# Side-chain substitutions in a minibinder against a YezG family immunity protein

The target is a YezG family immunity protein from the Streptococcus anginosus group, possibly a single domain of it.

Target sequence: MTTVEGQIQIKIEQLLNKINESIPVHWDELYVNIEMNNDGGTVYFFFKRTDEIQFHYSVSIPKEFEISNQIFRAYYREQFNIGREFWFLFKENGLAEWSNAIISYVQGRMNLSFDYTPWLNSDFGPTDRLYYFMYQYLKYSPISDEEKEKFSQMKKFQEQFND

Starting binder: SNKEFKAITEWARERKAIYEYPGLIIDEYEDEDGNTLLVLEDEYYSEDDELLYRVHFVKYKGEYDAIEARIYDADGNLVKELEF

Predicted starting complex, target first:
Amino acid sequence: MTTVEGQIQIKIEQLLNKINESIPVHWDELYVNIEMNNDGGTVYFFFKRTDEIQFHYSVSIPKEFEISNQIFRAYYREQFNIGREFWFLFKENGLAEWSNAIISYVQGRMNLSFDYTPWLNSDFGPTDRLYYFMYQYLKYSPISDEEKEKFSQMKKFQEQFND
Amino acid sequence: SNKEFKAITEWARERKAIYEYPGLIIDEYEDEDGNTLLVLEDEYYSEDDELLYRVHFVKYKGEYDAIEARIYDADGNLVKELEF
């Protein structure tokens, strides 16, 4: 019998393994977003190739690395299912219900953090949230005043729900 | 904005479908004016892991918001169309 903490660790390891299997090159940095709600969600990640500075978006792997959409979809489905099981683990055990779980793996060190912002019920859509993730974690620089203002508003909104 | 997404998720909720987003870019083309458009495919699954719908969002490259969406059932039949 495993504790809830042990089940959390197992799910994180399963997810990272499946993500690693889907990356066709050597990498040294990984940022994972698990976004979930009652209607569905997503699991996506960005990775940095060994000795490079550019981050690669998981959804772009088929185009950038000439992997068939069918093969990538199979990896995505496995990653999504693990992420959704991870989310349900919290709900089923009466733990705080997060909207996003963020996993980073940098220099051999893993970090897990949670975001409790009710993004589904906000004015900020999936593309807004993707670019905000890039802004928060990947050093993405806003390219317009509109984008700067949007990220400022998203930050203020997020602060209302997180410590 | 979240309007396009909510319209689709609310429709899906009534059908007990789990929406997986963002999906893949499955097409890229130019319109009559030379603007580049992208087609993104998202999928809806049942709790039993059965494919229920595919959703195609069309957006201009570089823009955040989609201009339309089409929902297809698992057999490829168009079942709903939205413009934003």
């Amino acid at each position: 019998m495993t504790t809830v903490e042990g089940q959390i660790q197992i799910k994180i390891e399963q997810l990272l393994n499946k993500i690693n299997e889907s990356i066709p090159v050597h990498w040294d940095e990984l940022y994972v977003n698990i976004e979930m709600n009652n209607d569905g969600g997503t699991v996506y990640f960005f990775f940095k190739r060994t000795d490079e500075i550019q981050f690669h978006y998981s959804v772009s792997i088929p185009k950038e690395f000439e992997i068939s959409n069918q093969i990538f979809r199979a990896y995505y489905r496995e990653q999504f299912n693990i992420g959704r099981e991870f989310w349900f683990l919290f709900k089923e055990n009466g733990l705080a219900e997060w909207s996003n779980a963020i996993i980073s793996y940098v220099q051999g060190r893993m970090n897990l953090s949670f975001d409790y912002t009710p993004w589904l019920n906000s004015d900020f859509g999936p593309t807004d949230r993707l670019y905000y993730f890039m802004y928060q974690y990947l050093k993405y620089s806003p390219i317009s005043d509109e984008e700067k203002e949007k990220f400022s508003q998203m930050k203020k909104f997020q602060e209302q729900f997180n410590d | 904005s979240n309007k396009e997404f909510k319209a689709i998720t609310e429709w899906a909720r009534e059908r007990k479908a789990i929406y997986e987003y963002p999906g893949l870019i499955i097409d890229e083309y130019e319109d009559e004016d030379g603007n580049t458009l992208l087609v993104l495919e998202d999928e809806y699954y049942s709790e039993d892991d059965e494919l229920l719908y595919r959703v195609h969002f069309v957006k201009y490259k570089g823009e955040y918001d989609a201009i339309e969406a089409r929902i297809y059932d698992a057999d490829g039949n168009l079942v709903k169309e939205l413009e934003f």

All structures and outcomes here are computed predictions, and none comes from an experiment.

## 1. R70K

R70K is predicted to diminish binding. This position on the binder's fifth strand makes no lasting contact with the target as either arginine or lysine, and the charge is conserved. Small shifts around target D39 offer no clear explanation. The starting design remains the parent.

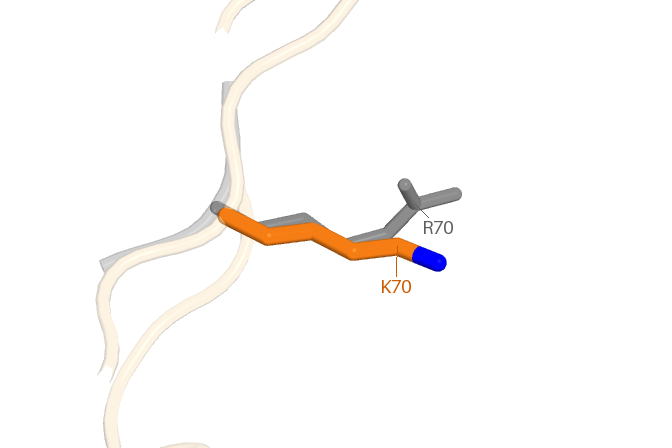
R70K with no target residue near enough to draw, in the close-up colours of gray for the old side chain, orange for the new and blue for the target. Here and below, any dashes link polar atoms that lie close in one sampled model; a bond that most other predictions lack is treated as absent in the text.

## 2. A17H

The A17H variant is expected to be a much weaker binder than the parent. Binder A17 lies in the loop just before the first strand and only grazes target D39. With histidine there, the model cannot place the binder reliably. The loop may lack room for a ring, though that is an inference. The parent keeps its alanine.

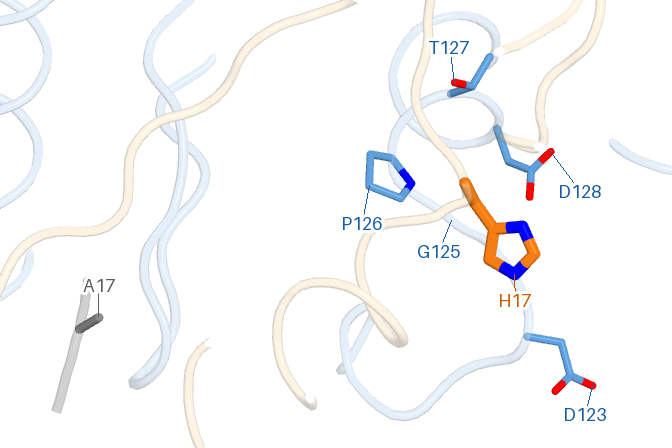
A17H laid onto the parent's pose, with target D123 and G125 through D128.

## 3. I18V

With I18V, the design is predicted to bind far worse, so the substitution is dropped. Binder I18, on the first strand, rests against target F80 and R84, and valine reaches both as well. Being one carbon shorter, it may fill the space less snugly. Binder N2 also loses a hydrogen bond to the backbone of target L120, but the contacts do not fully explain so large a penalty.

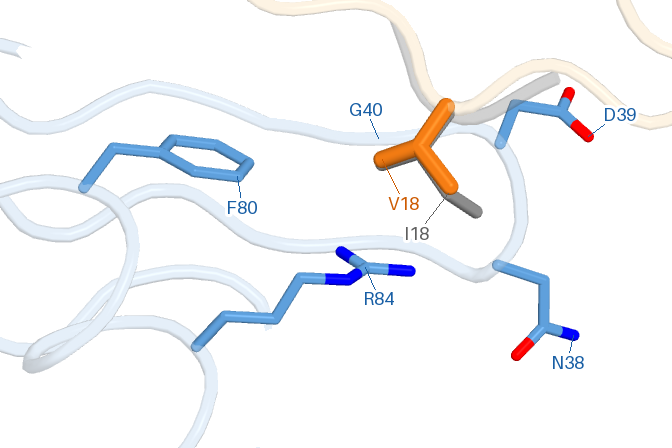
I18V beside target D39, G40, F80 and R84.

## 4. Y64P

Y64P leaves predicted binding essentially unchanged. From a binder loop, the tyrosine lies against target T127, D128, Y131 and E147 and hydrogen-bonds to E147. Proline keeps only the contact with T127, including a hydrogen bond from the binder's backbone. The ring's extra contacts therefore seem dispensable, unless proline compensates by stiffening the loop. The parent stays as it is.

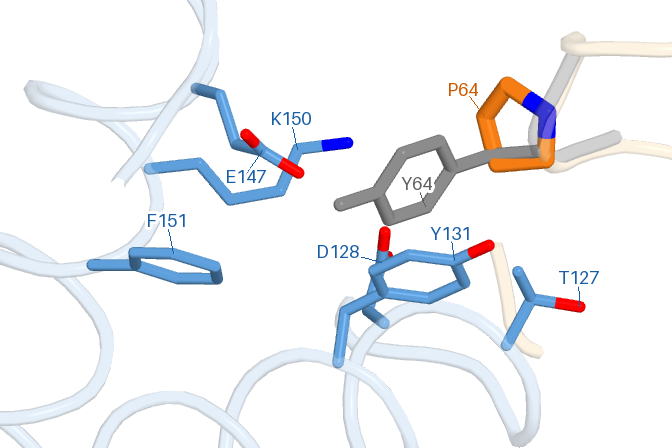
Y64P with target T127, D128, Y131 and E147.

## 5. F5L/Y64E

F5L/Y64E is far inferior to the parent by the score and is not kept. On the binder's first helix, F5 nestles against target L120 and P126, which the smaller leucine only brushes. Binder E64 contacts target G125 and T127 and hydrogen-bonds to the backbone of T127 and D128, but it also brings a negative charge close to D128. Lost hydrophobic packing and charge repulsion are both plausible causes, and this variant cannot separate them.

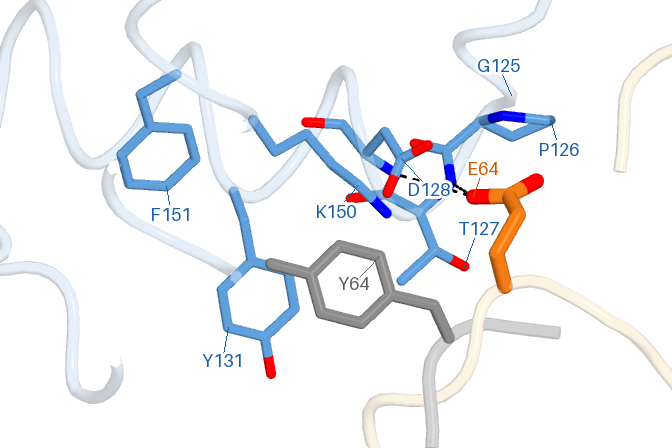
Y64E among target G125, P126, T127, D128 and Y131.

## 6. K6R

The K6R variant is expected to bind about as well as the parent. Binder K6, on the first helix, skims target L120 and N121. Arginine settles against L120 and hydrogen-bonds to its backbone. A surface hydrogen bond often just replaces one to water, which may be why the added contact earns nothing. Lysine is retained.

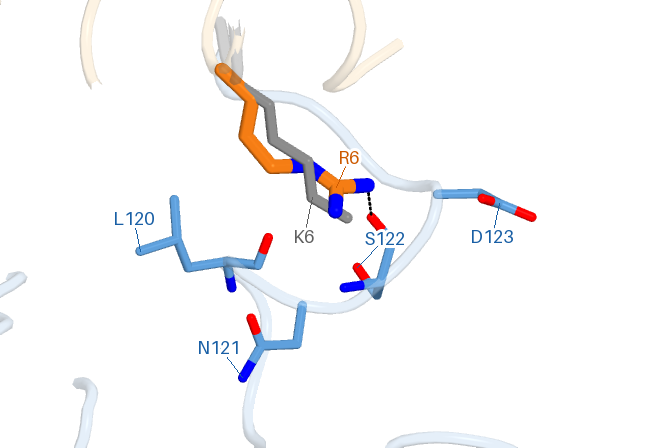
K6R next to target L120, N121, S122 and D123.

## 7. I26V

By the score, I26V is level with the parent, and it is not carried forward. Both side chains make only glancing contact with target N69 from the binder's second strand. Both are also beta-branched and suit a strand, so the missing carbon probably matters little here.

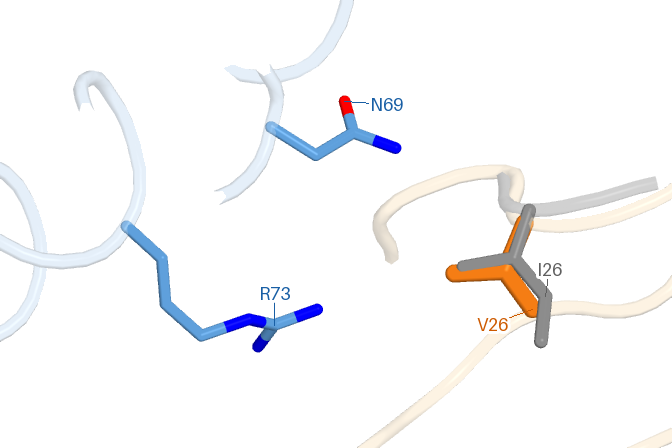
I26V near target N69 and R73.

## 8. E41L

E41L makes a poorer predicted binder. On the binder's third strand, E41 forms a salt bridge with R73 on a target helix. Leucine cannot pair with that charge and has no persistent target contact. The salt bridge from binder E28 to target K63 disappears too. Losing these charge pairs is the likely cost, and glutamate stays.

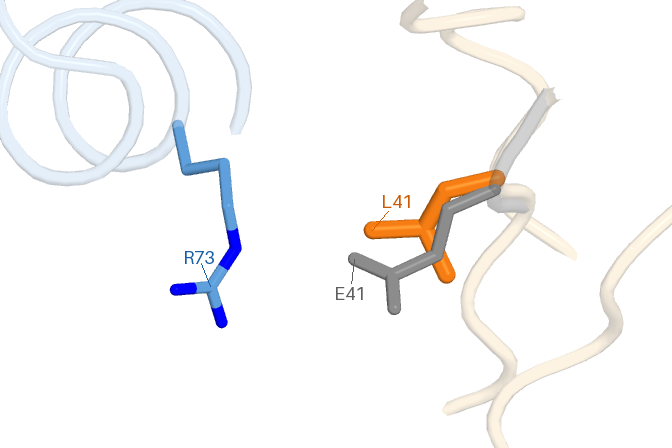
E41L facing target R73.

## 9. R13W/E43R

Together, R13W/E43R are predicted to diminish binding sharply. In the parent, R13 on the binder's first helix pairs with target D39, and E43 on its third strand pairs with target R73. Neither replacement holds a target contact, and the binder shifts position, with its N2 and F5 losing some of their hold around target L120.

Tryptophan removes one complementary charge, while arginine reverses another and could repel target R73. Either substitution might account for the result, and neither is adopted.

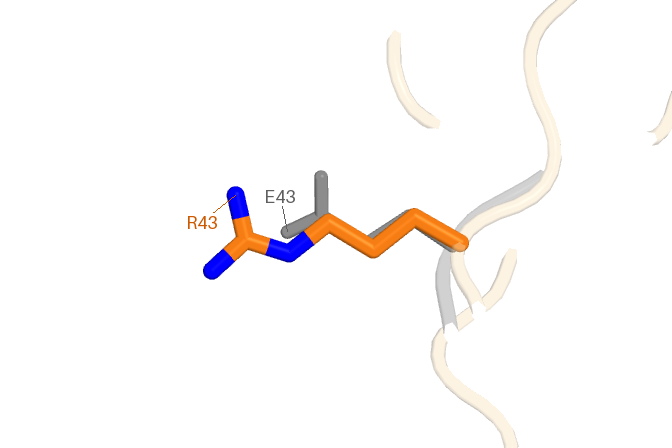
E43R with the parent laid onto the variant's pose and no target residue near enough to draw.

## 10. N2D

The N2D variant is predicted to bind worse and is set aside. At the start of the binder's first helix, N2 hydrogen-bonds to the backbone of target W119, L120 and S122. Aspartate still touches target D123 and G125, but those hydrogen bonds are gone.

The two side chains have nearly the same shape, so chemistry is the likely cause. Asparagine's amide can donate hydrogen bonds to backbone carbonyls, whereas a carboxylate cannot. Aspartate also puts a like charge beside target D123.

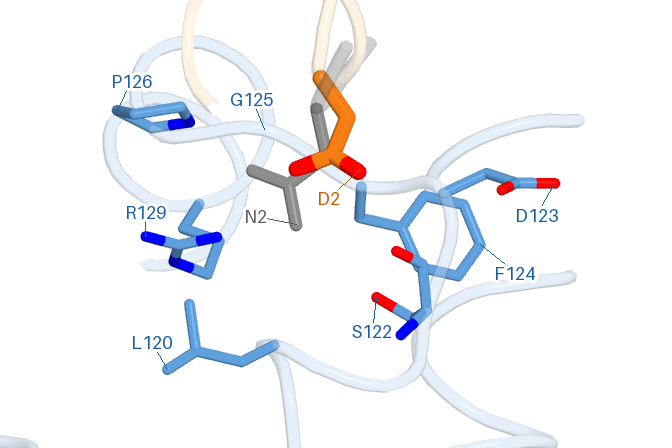
N2D against the target loop, including L120, S122, D123, F124 and G125.

## 11. E41Y

E41Y is inferior to the parent by the score. Tyrosine makes only slight contact with target R73, and the salt bridge is lost. Binder Y21 also loses its hydrogen bond to target E35. Since both an aliphatic and an aromatic replacement fall short at binder position 41, the negative charge appears to be what counts. E41 remains.

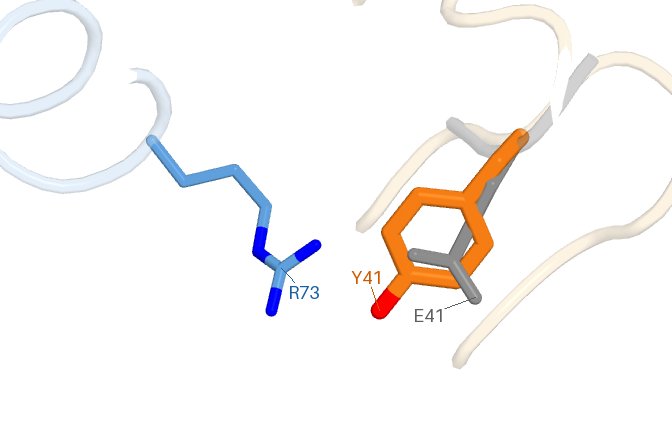
E41Y alongside target R73.

## 12. I25V

I25V is predicted to boost binding, and this variant becomes the parent. Isoleucine at this position on the binder's second strand has no regular target contact, and valine merely brushes target N69.

Elsewhere, binder Y19 gains a hydrogen bond to target N37, and binder R13 and Y19 lean on target D39, while binder T9 loses D39 and I18 loses target F80. The same shifts accompany the neutral I26V, however, so the contacts do not explain the gain.

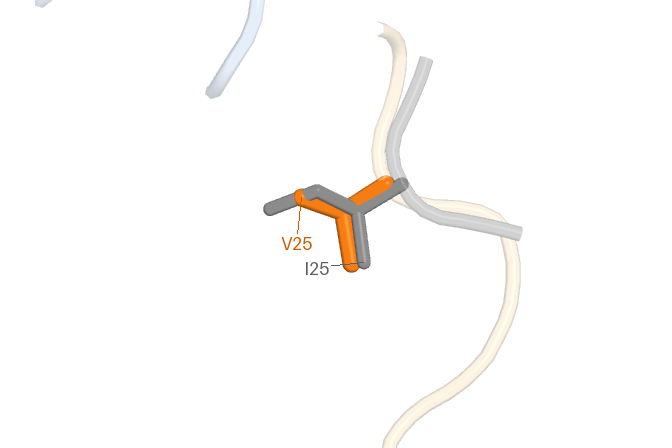
I25V, with no target residue close enough to appear.

## 13. T9S/Y44L

Added to the I25V parent, T9S/Y44L gives a better predicted binder, and both substitutions are carried forward. T9, on the binder's first helix, makes no consistent target contact in this parent, whereas serine sits against target D39. Position 44, on the binder's third strand, stays clear of the target as either tyrosine or leucine.

Binder K6 gains a hydrogen bond to the backbone of target S122, binder I18 returns to target F80, and binder Y21 adds packing against target E35. The extra R13 and Y19 contacts of the previous variant vanish. Serine may let the helix seat better, or leucine may act through the binder's fold, but neither is tested alone.

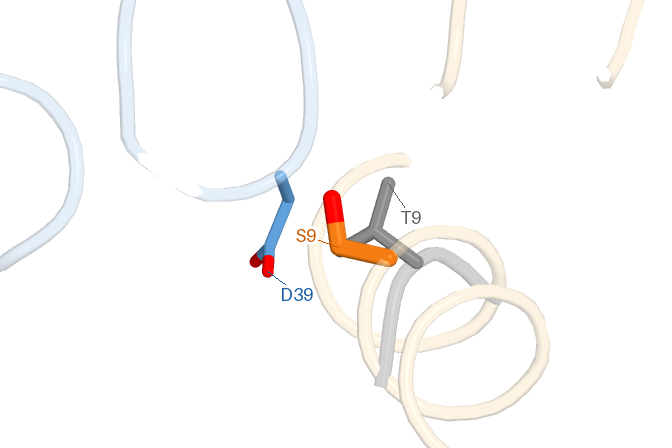
T9S beside target D39.

## 14. P22Y

P22Y is expected to make a far weaker binder than the new parent. Binder P22 sits in the loop between the first two strands, where it now rests against target Y76. With tyrosine, no trustworthy bound arrangement emerges. The larger ring may crowd the target, or the loop may need proline's rigidity. Proline is kept.

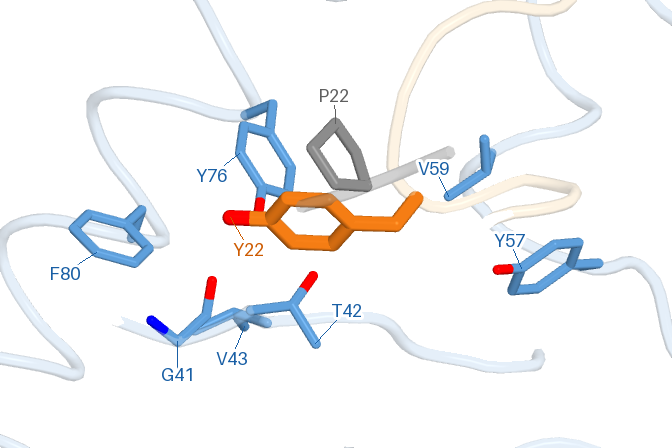
P22Y laid onto the parent's pose, with target T42, Y57, V59, Y76 and F80.

## 15. R13M/L24F

R13M/L24F is a much poorer predicted binder, so the parent stands. Binder R13 supplies the salt bridge to target D39, and L24, on the binder's second strand, fits among target V59, N69, F72 and R73. The model finds no dependable placement for the variant. Methionine removes the charge and phenylalanine may overfill the leucine's site, but their separate effects are unknown.

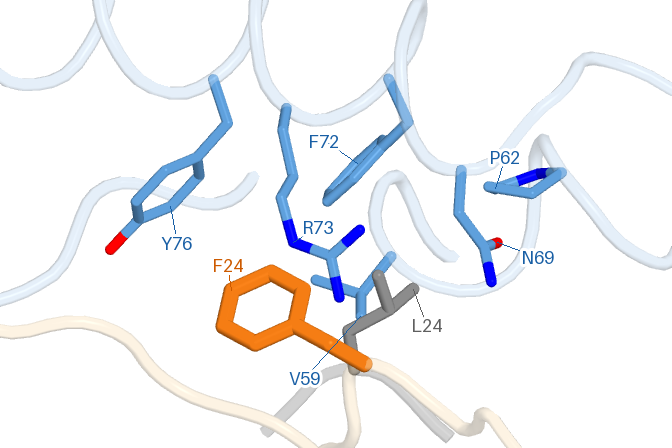
L24F laid onto the parent's pose, among target V59, P62, N69, F72, R73 and Y76.

## The best design

The best design carries T9S/I25V/Y44L. It is predicted to bind far better than the starting design, and its interface is modelled with confidence.

Final binder: SNKEFKAISEWARERKAIYEYPGLVIDEYEDEDGNTLLVLEDELYSEDDELLYRVHFVKYKGEYDAIEARIYDADGNLVKELEF

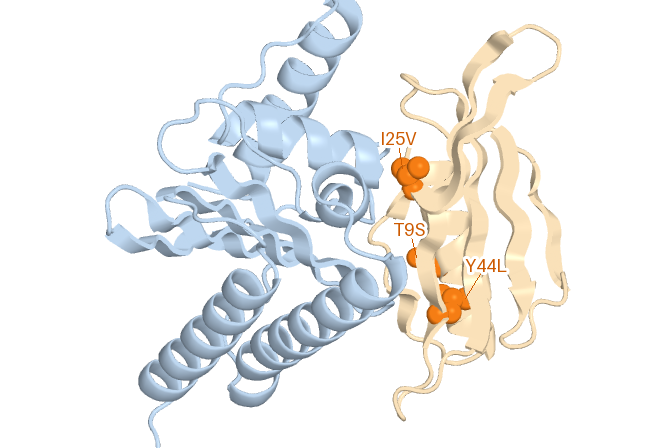
The final complex, with the target in pale blue, the binder in pale orange and the side chains that differ from the start as orange spheres.

## What this target wants from a binder

The predictions favor a hydrogen-bond donor at binder position 2, where asparagine engages the backbone of target W119, L120 and S122. They also favor an acid at position 41, facing target R73. The modelled interface has further salt bridges from binder E43 to target R73, E20 and D49 to target R77, E28 to target K63, and R13 to target D39, though none is tested in isolation.

At the centre, binder Y19 and Y21 make backbone hydrogen bonds with target D39, G41 and T42, and the Y21 side chain bonds to target E35 and N37. Neither tyrosine is varied. Around them, size appears to matter: the predictions prefer alanine to histidine at binder position 17, isoleucine to valine at 18, and proline to tyrosine at 22. Binder F5 and L24 provide hydrophobic packing and are sensible to keep, although each is replaced only in a double variant.

Binder positions 6, 26 and 64 tolerate arginine, valine and proline respectively. The predicted gains come from smaller side chains at the margins of the interface or outside it, namely V25 and the S9/L44 pair. Overall, the predictions argue against bulky rings in the loops flanking the binder's first strand, acids beside target D123 and possibly D128, and loss of the negative charge facing target R73.